Target, MurR/RpiR family transcriptional regulator from *Escherichia coli* (possibly one domain of it): MTVKSLIQSNYPTLHQAEKKVADYILSHAHEVVNYSVTELSEKSHASEATIVRTCKKLGYQGYYHLKIALAKEVINPDNSYPDNTDFTDITSLATFLLKKQAEDLIQSTQFFNAEVLESIL
Starting minibinder: SSGGGGDDDDEEAARRAEDRAAQREVLHIYMRHHLRQKRRMLRRLRRMLRRARRSGDPDRARRLRAVIRMHIALTLIFIAVGAIADPPLAQ

A model of the two together, with the target as the first chain:
């Protein structure tokens, strides 16, 4: 069961404030995987209690468990190497691979924060 | 002035630890996915190199070896970045 399908099947049972949380998750899934409950509360304009209640109605123990399930769904499909990367032109192949590796590195910045930076210094 | 200061600090520390654990798991999912894809690409590059060698194309083989070295080096950098982003855990 995906987070999306659980939202869809349980949507009629959600109260108005809970529907607001569910709608935000559906439309911003890529951002939500990096949000604390406080950040999601700010972005969705719903209380933290409403967020936790919504996650429980969807069958999760809490927001943390929904977040992990969502990450497994969101990260998987969009960052694969295409099957058509068997280039005859080696320069084009090298350029493509360099760009893809750079994109992956830039995307990994989403996991940096002040606590991480202090651990390096 | 703060009779509940110790309990509030403990609760906040537990919340931050839980949030850190969640973010660490998201990082691990991200790293596992991308490393799997980079490993698949390396296998494809090695296959291309073997084909170039069998067809007697030494210039193409030399270029593919360079591309493979670049791919490995950048993958090692990606691993290092992931290790930096993985906050230290209590032993």
């Amino acid at each position: 069961m995906t987070v999306k399908s659980l939202i869809q099947s349980n949507y009629p049972t959600l109260h108005q404030a809970e529907k607001k949380v569910a709608d935000y998750i559906l439309s911003h899934a890529h951002e939500v995987v990096n949000y604390s409950v406080t950040e999601l509360s700010e972005k969705s304009h719903a209380s933290e209690a409403t967020i936790v209640r919504t996650c429980k109605k969807l069958g999760y123990q809490g927001y943390y468990h929904l977040k992990i399930a969502l990450a497994k769904e969101v990260i998987n499909p969009d960052n694969s190497y295409p099957d058509n990367t068997d280039f005859t032109d080696i320069t084009s192949l090298a350029t493509f691979l360099l760009k893809k590796q750079a994109e992956d590195l830039i995307q990994s910045t989403q996991f940096f924060n002040a606590e991480v930076l202090e651990s390096i210094l | 002035s703060s009779g509940g200061g110790g309990d509030d600090d403990d609760e906040e520390a537990a919340r931050r630890a839980e949030d850190r654990a969640a973010q660490r798991e998201v990082l691990h999912i991200y790293m596992r996915h991308h490393l799997r894809q980079k490993r698949r690409m390396l296998r494809r590059l090695r296959r291309m190199l073997r084909r170039a060698r069998r067809s007697g194309d030494p210039d193409r083989a030399r270029r593919l070896r360079a591309v493979i070295r670049m791919h490995i080096a950048l993958t090692l950098i990606f691993i290092a970045v992931g290790a930096i982003a993985d906050p230290p855990l209590a032993q």
Every structure and every binding effect below is inferred by computation, not observed at the bench, and whether any of these designs really binds is unknown.

The first mutant makes three swaps in the binder's helix 1, with the starting design as the running best: V26→A, I29→V and R44→N. Together they are predicted to weaken binding, so the running best stays as it is. In the starting design, V26 rests on the target's K67, A71 and F111; A26 reaches only F111. I29 lies against A71 and K72, and V29 holds on to neither. R44 hydrogen-bonds to the backbone of P82 and touches D83, while N44 does neither. All three side chains become smaller, so lost reach is a likely reason, but the three are not separated.

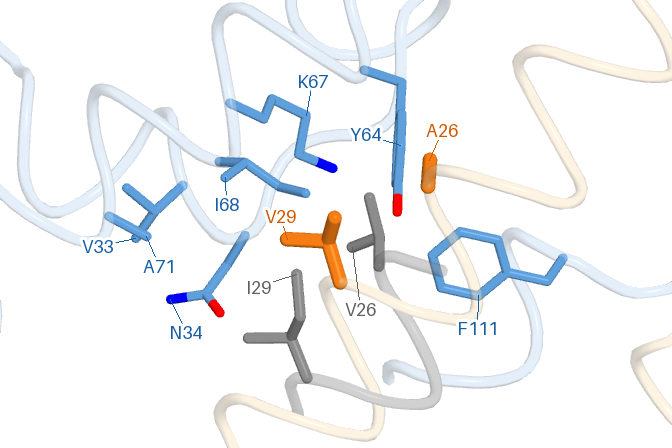
Binder swaps V26→A and I29→V beside target residues K67, A71 and F111, with the old side chain gray, the new one orange and the target blue. Each close-up shows one of several predicted models, with close polar atoms joined by dashes; some don't hold up in repeat predictions, and the text doesn't count them.

The second mutant also works in helix 1, with A22→R, L27→Y and Y30→E. It is predicted to be very harmful, and the running best is kept. Y30 starts out nestled among the target's I75, Q107, S108 and F111, with hydrogen bonds to the backbone of D104 and S108. E30 makes only marginal contact with Q107 and F111. Y27 still meets F111, as L27 did, whereas R22 gives up A22's contact with Y64 for a faint one with Q61. Salt bridges from the binder's D19 to K67 and from R20 to E115 vanish too. A charged glutamate probably suits the ring of F111 poorly, though the other swaps may share the blame.

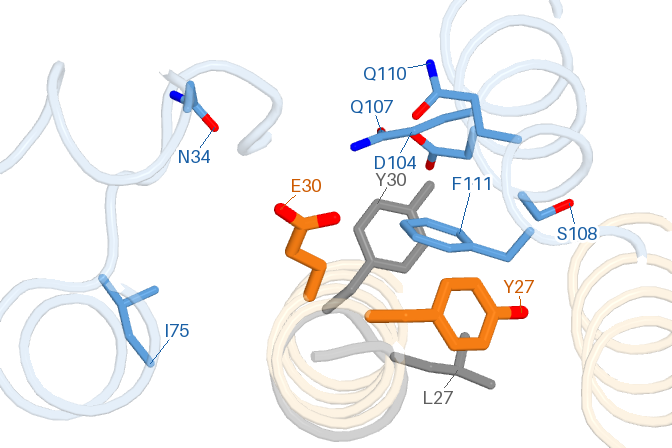
Binder swaps Y30→E and L27→Y, drawn with target residues I75, Q107, S108 and F111.

Next come Y30→E again, L45→F in helix 1 and I77→L in helix 2. The modelled interaction gets much weaker, and the running best does not change. Two of these swaps hardly alter the contacts: F45 still lies against the target's L93 and L97, and L77 still meets L105. E30 keeps I75 and gains a hydrogen bond to Q107, but loses S108, F111 and both backbone hydrogen bonds. Compare this with the previous mutant: Y30→E is the only swap they share, which makes it the leading suspect. The likely reason is the same, a charge where an aromatic ring had been.

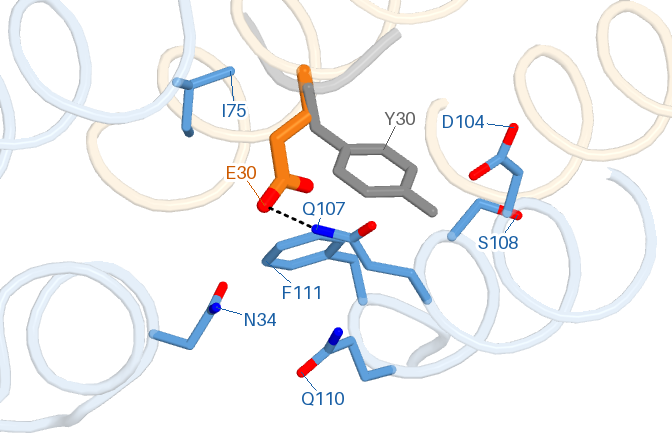
Binder swap Y30→E near target residues I75, D104, Q107 and F111.

The fourth mutant carries I29→E, M48→Q and R51→K, all in helix 1. It is predicted to weaken binding and is set aside. E29 trades I29's contact with the target's A71 for one with I75, and keeps K72. Q48 shifts from L93 to F87. K51 loses the salt bridge that R51 makes with D86, even though lysine is also positively charged. E29 sits near a lysine of opposite charge, which could have favored it, so the polar swaps at greasy positions 29 and 48 are only a tentative explanation.

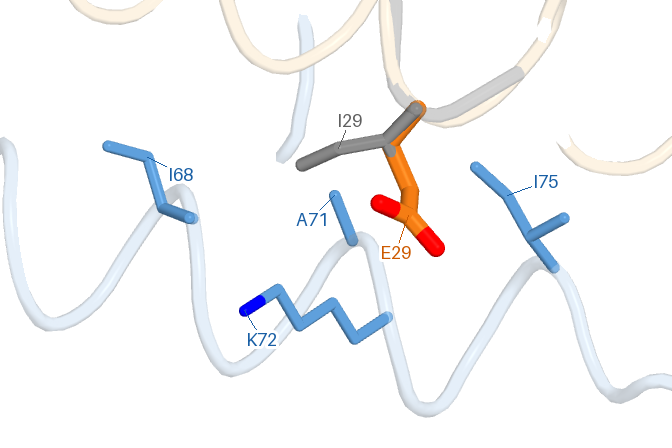
Binder swap I29→E with target residues A71, K72 and I75.

Now E25→Y and V26→A in helix 1 are joined by A85→L in helix 2. This combination is predicted to be harmful, and the running best stands. E25 rests on the target's I68, a contact Y25 does not keep. A26 is left with a weak touch on F111 where V26 also covers K67 and A71. L85 does better locally, adding F111 to the F112 contact of A85. Alanine's small size again offers a plausible reason at position 26, and V26→A has now appeared in two weaker mutants, each time in company.

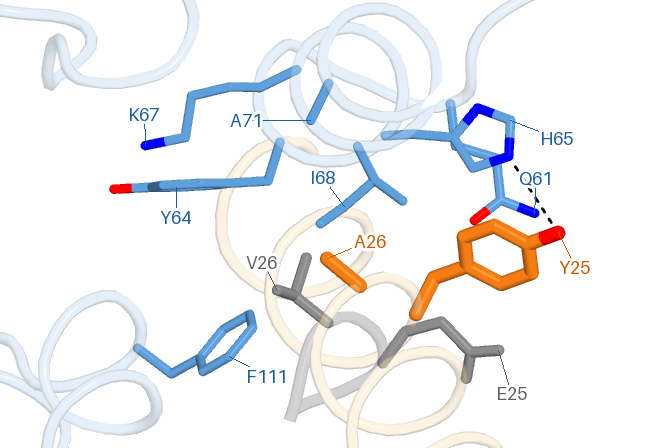
Binder swaps V26→A and E25→Y, shown with target residues K67, I68, A71 and F111.

The sixth mutant has E18→D, D19→E and Y30→L, again in helix 1. Binding is predicted to weaken, and nothing is carried forward. D18 gains a hydrogen bond to the target's H65. E19 turns to Y64, losing D19's contact with S36 and its salt bridge with K67, although the acidic charge is still there. L30 touches F111 but gives up I75, Q107, S108 and the hydrogen bonds of Y30. Leucine is greasy but has no aromatic ring, which may be what position 30 misses; the change at 19 could matter as well.

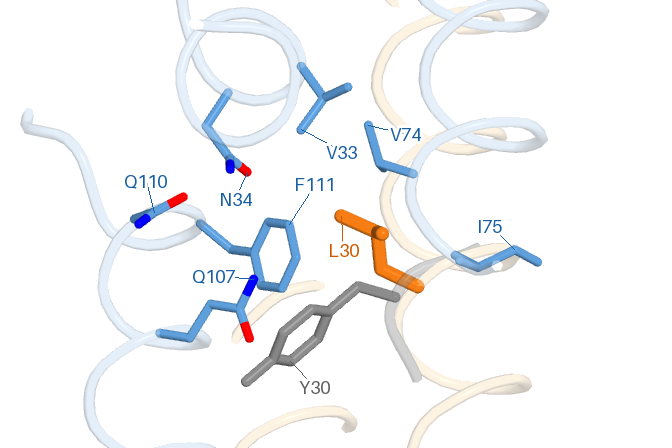
Binder swap Y30→L, drawn with target residues I75, Q107 and F111.

H33→R in helix 1 is then combined with H71→F and P87→H in helix 2. This mutant is predicted to strengthen binding and becomes the running best, so all three swaps are carried forward. H33 lies against the target's I75 and N76 and hydrogen-bonds to N76; R33 instead contacts K72, I75 and P77, with hydrogen bonds to the backbone of K72 and I75. F71 loses the side-chain hydrogen bond of H71 to Q101, keeps the one made by its own backbone, and gains L97. H87 drops a marginal contact with V116. Phenylalanine's greasy ring suits L97, a possible source of the gain, but no swap is tested alone.

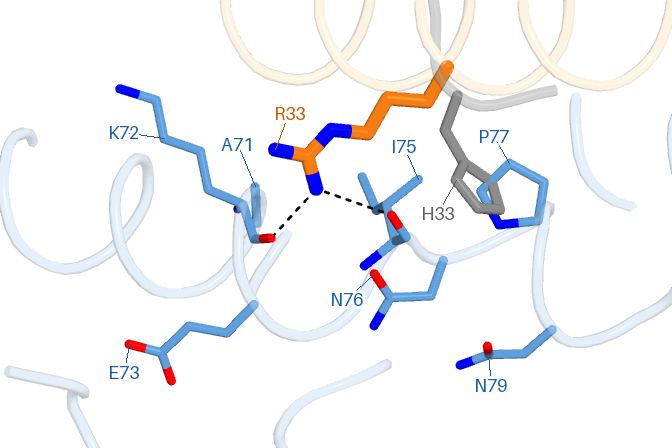
Binder swap H33→R beside target residues K72, I75, N76 and P77.

On this new background, the next mutant tries V26→I and R44→K in helix 1 and R63→G in helix 2. It is predicted to be harmless, with no clear gain, so the running best remains. I26 keeps V26's contacts with the target's K67, A71 and F111 and adds I68. K44 hydrogen-bonds to T85 rather than to the backbone of P82. G63 gives up most of R63's contact with I90 and its hydrogen bond to T91. The first two swaps preserve greasiness and charge respectively, which may be why they are tolerated.

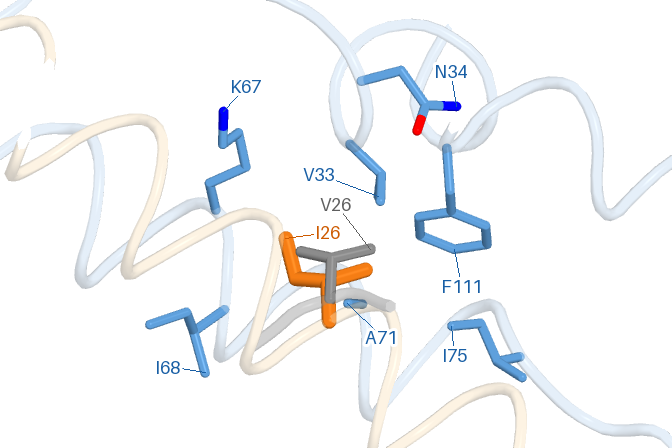
Binder swap V26→I among target residues K67, I68, A71 and F111.

R33→K, K38→N and L74→Q follow, the first two in helix 1 and the third in helix 2. The modelled interaction gets weaker, and the running best is retained. K33 keeps the hydrogen bonds to the backbone of K72 and I75 and the contact with P77, but less of the rest. N38 bonds to Y81 and Q101, yet cannot replace K38's salt bridge with the target's D104. Q74 still meets L98 and Q101. Losing the positive charge opposite D104 is a reasonable suspect, even though R20 regains a salt bridge with E115.

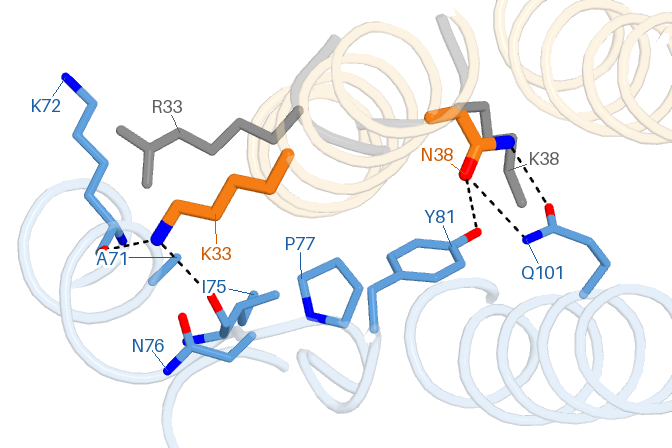
Binder swaps R33→K and K38→N near target residues K72, I75, P77 and Q101.

The tenth mutant swaps R15→K, R33→A and Q37→A, all in helix 1. Its predicted binding is about the same, so it does not replace the running best. K15 keeps the salt bridge with the target's E48 and exchanges V37 for a hydrogen bond to T38. A33 retains only P77, losing both backbone hydrogen bonds, while A37 touches the same P77, D78 and Y81 as Q37. Lysine's matching charge may explain the tolerance at 15. The contacts lost at 33 evidently cost little in this combination.

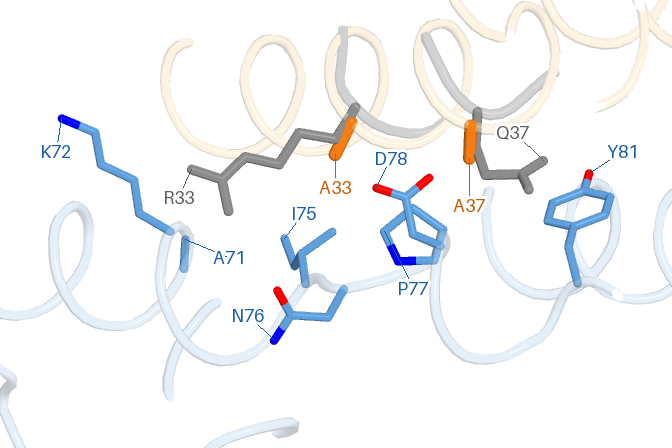
Binder swaps R33→A and Q37→A with target residues K72, I75, P77 and Y81.

Consider next A21→L and H34→M in helix 1 with A90→L near the end of helix 2. The prediction is a harmless mutant, not a better one, and the running best holds. L21 makes the same slight contact with the target's Y64 as A21. M34 rests on P77 and D104, just as H34 does. L90 gains a firmer contact with V116, but elsewhere R40 loses its salt bridge with D78 and L74 lets go of L98. Small gains and losses may simply offset one another.

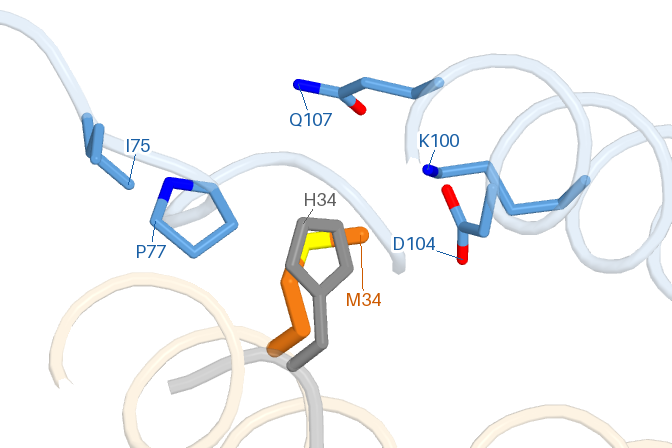
Binder swap H34→M and target residues P77 and D104.

R15→K returns, now with F71→M and I84→V in helix 2. Predicted binding hardly moves, and the running best is unchanged. K15 again holds the salt bridge with the target's E48. M71 stays against L97 and Q101 but loses the hydrogen bond from its own backbone to Q101. V84 settles more firmly on F112 and I120 than I84 did. Methionine, like phenylalanine, is greasy, which probably helps it stand in at 71.

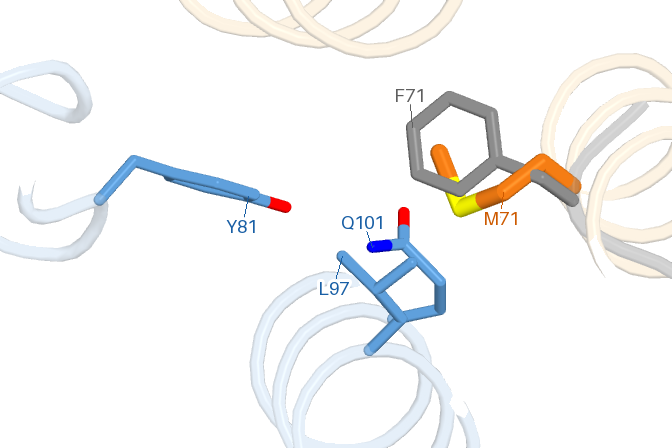
Binder swap F71→M with target residues Y81, L97 and Q101.

The following mutant pairs Y30→W and Q37→A in helix 1 with P88→A in helix 2. It is predicted to be helpful and takes over as the running best, carrying all three swaps forward. W30 keeps Y30's contacts with the target's I75, Q107, S108 and F111, but not its hydrogen bonds to D104 and S108. A37 covers the same residues as Q37. A88 gains a hydrogen bond from its own backbone to S119, which Q91 now touches as well. Broad aromatic contact may count for more at 30 than the lost hydrogen bonds; which swap brings the gain is not resolved.

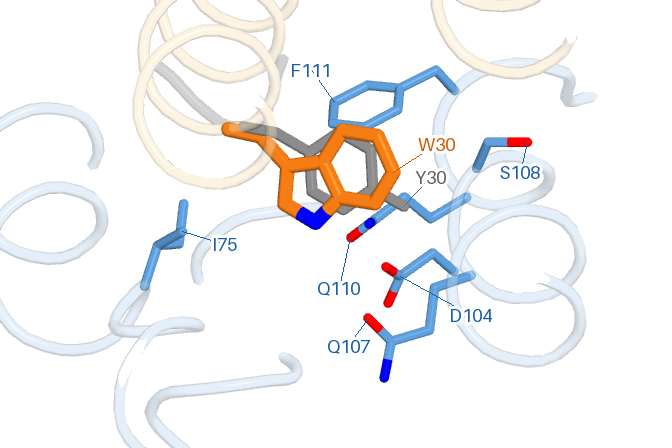
Binder swap Y30→W surrounded by target residues I75, Q107, S108 and F111.

With tryptophan in place, L27→H, W30→F and R33→P are tried together in helix 1. Binding is predicted to stay about level, so the running best is kept. H27 still meets the target's F111, and F30 reaches the same four residues as W30. P33 loses the backbone hydrogen bonds and all but a trace of contact with I75, while A37 drops P77 and D78. Phenylalanine preserves the aromatic character at 30, a likely reason that this swap is tolerated.

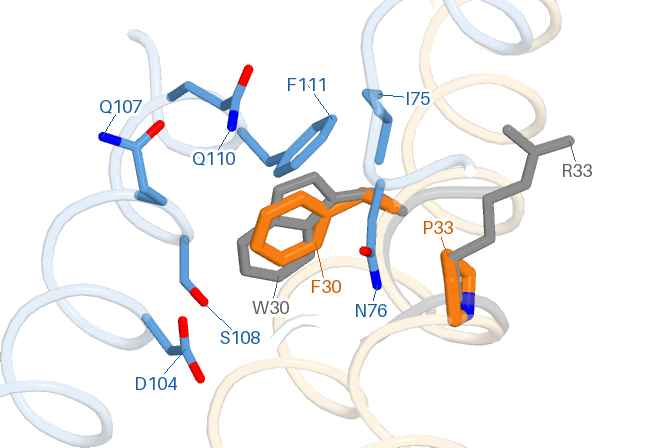
Binder swaps W30→F and R33→P beside target residues I75, Q107, S108 and F111.

W30→F reappears alongside R15→K in helix 1 and H87→F in helix 2. This, too, is predicted to be harmless, and the running best stays put. F30 once more matches W30's contacts, and K15 keeps the salt bridge with the target's E48. F87 turns a marginal touch on I120 into a steady one, while F71 loses Y81 and Q91 loses S119. Retained aromaticity at 30 and retained charge at 15 fit the result.

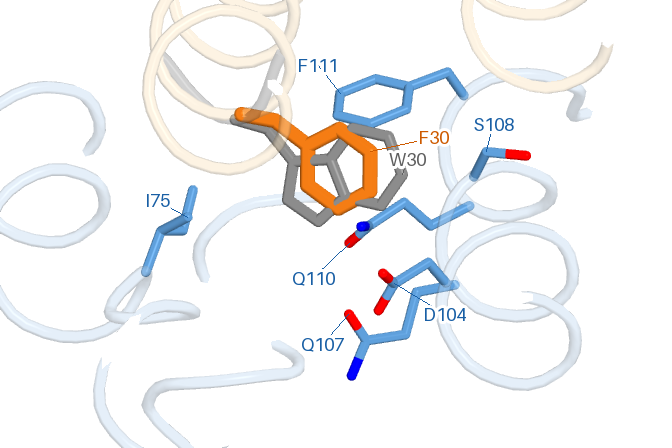
Binder swap W30→F with target residues I75, Q107, S108 and F111.

R15→I and V26→L in helix 1 meet R63→Y in helix 2 in the sixteenth mutant. It is predicted to weaken binding greatly and is rejected. I15 cannot form R15's salt bridge with the target's E48 and barely reaches V37. L26 keeps F111 but loses K67 and A71. Y63 actually gains contacts, adding T91 and A94 to I90. Q23's hydrogen bonds to N34 and K67 also disappear. Removing the charge at 15 is a likely contributor, but the size of the loss cannot be assigned to one swap.

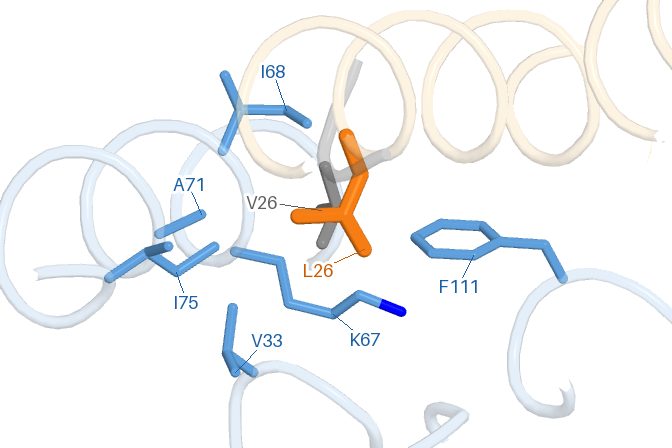
Binder swap V26→L near target residues K67, A71 and F111.

Another helix 1 mutant combines E25→T, I29→L and H34→W. It is predicted to be neither helpful nor harmful, and the running best is not replaced. T25 still rests on the target's I68, and L29 adds A71 to K72. W34 spreads from P77 to I75, N76 and D104, with a hydrogen bond to D104. Against this, V26 loses K67 and R40 loses its salt bridge with D78. Added contact at 34 does not translate into stronger predicted binding, perhaps because of these losses.

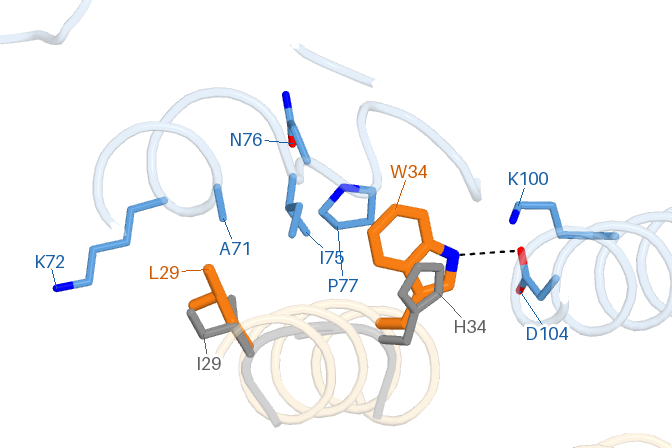
Binder swaps H34→W and I29→L with target residues A71, K72, P77 and D104.

The overall best is therefore the mutant that brought in Y30→W, Q37→A and P88→A on top of H33→R, H71→F and P87→H. It is predicted to bind far more strongly than the starting design.
Final design: SSGGGGDDDDEEAARRAEDRAAQREVLHIWMRRHLRAKRRMLRRLRRMLRRARRSGDPDRARRLRAVIRMFIALTLIFIAVGAIADHALAQ

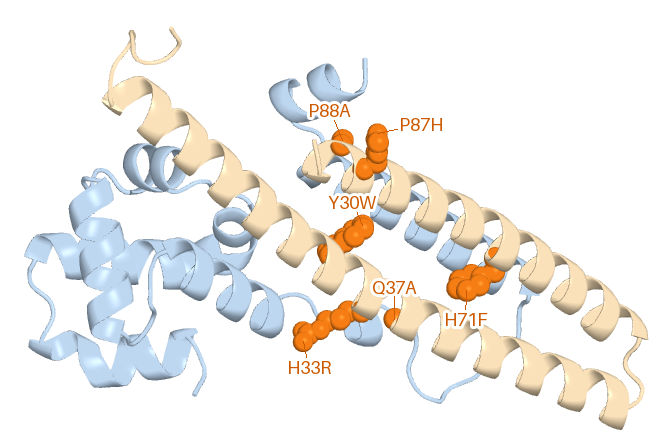
The whole final complex, with the target pale blue, the binder pale orange and the side chains that differ from the start as orange spheres.

What does this target want from a binder? The predictions favor an aromatic side chain at position 30, against I75, Q107, S108 and F111: tryptophan, with phenylalanine about as good. Glutamate there accompanies two large losses, and leucine a plainer one. At 26, valine or isoleucine is favored over alanine, and leucine is doubtful. At 29, isoleucine or leucine looks safer than valine or glutamate, though other swaps were always present.

Charge matters around this greasy center. Position 15 favors arginine or lysine opposite E48, while isoleucine there is a risk. Lysine at 38, facing D104, is worth keeping, as is the aspartate at 19, facing K67; each was changed only once, in company. In helix 2, position 71 favors a greasy side chain, phenylalanine or methionine, against L97.

Other positions are more forgiving. Alanine serves at 37, histidine, methionine and tryptophan look similar at 34, and 33 tolerates even alanine or proline, so its many contacts should not be overvalued. Above all, avoid placing an acid at 30, shrinking 26, or removing the charge at 15.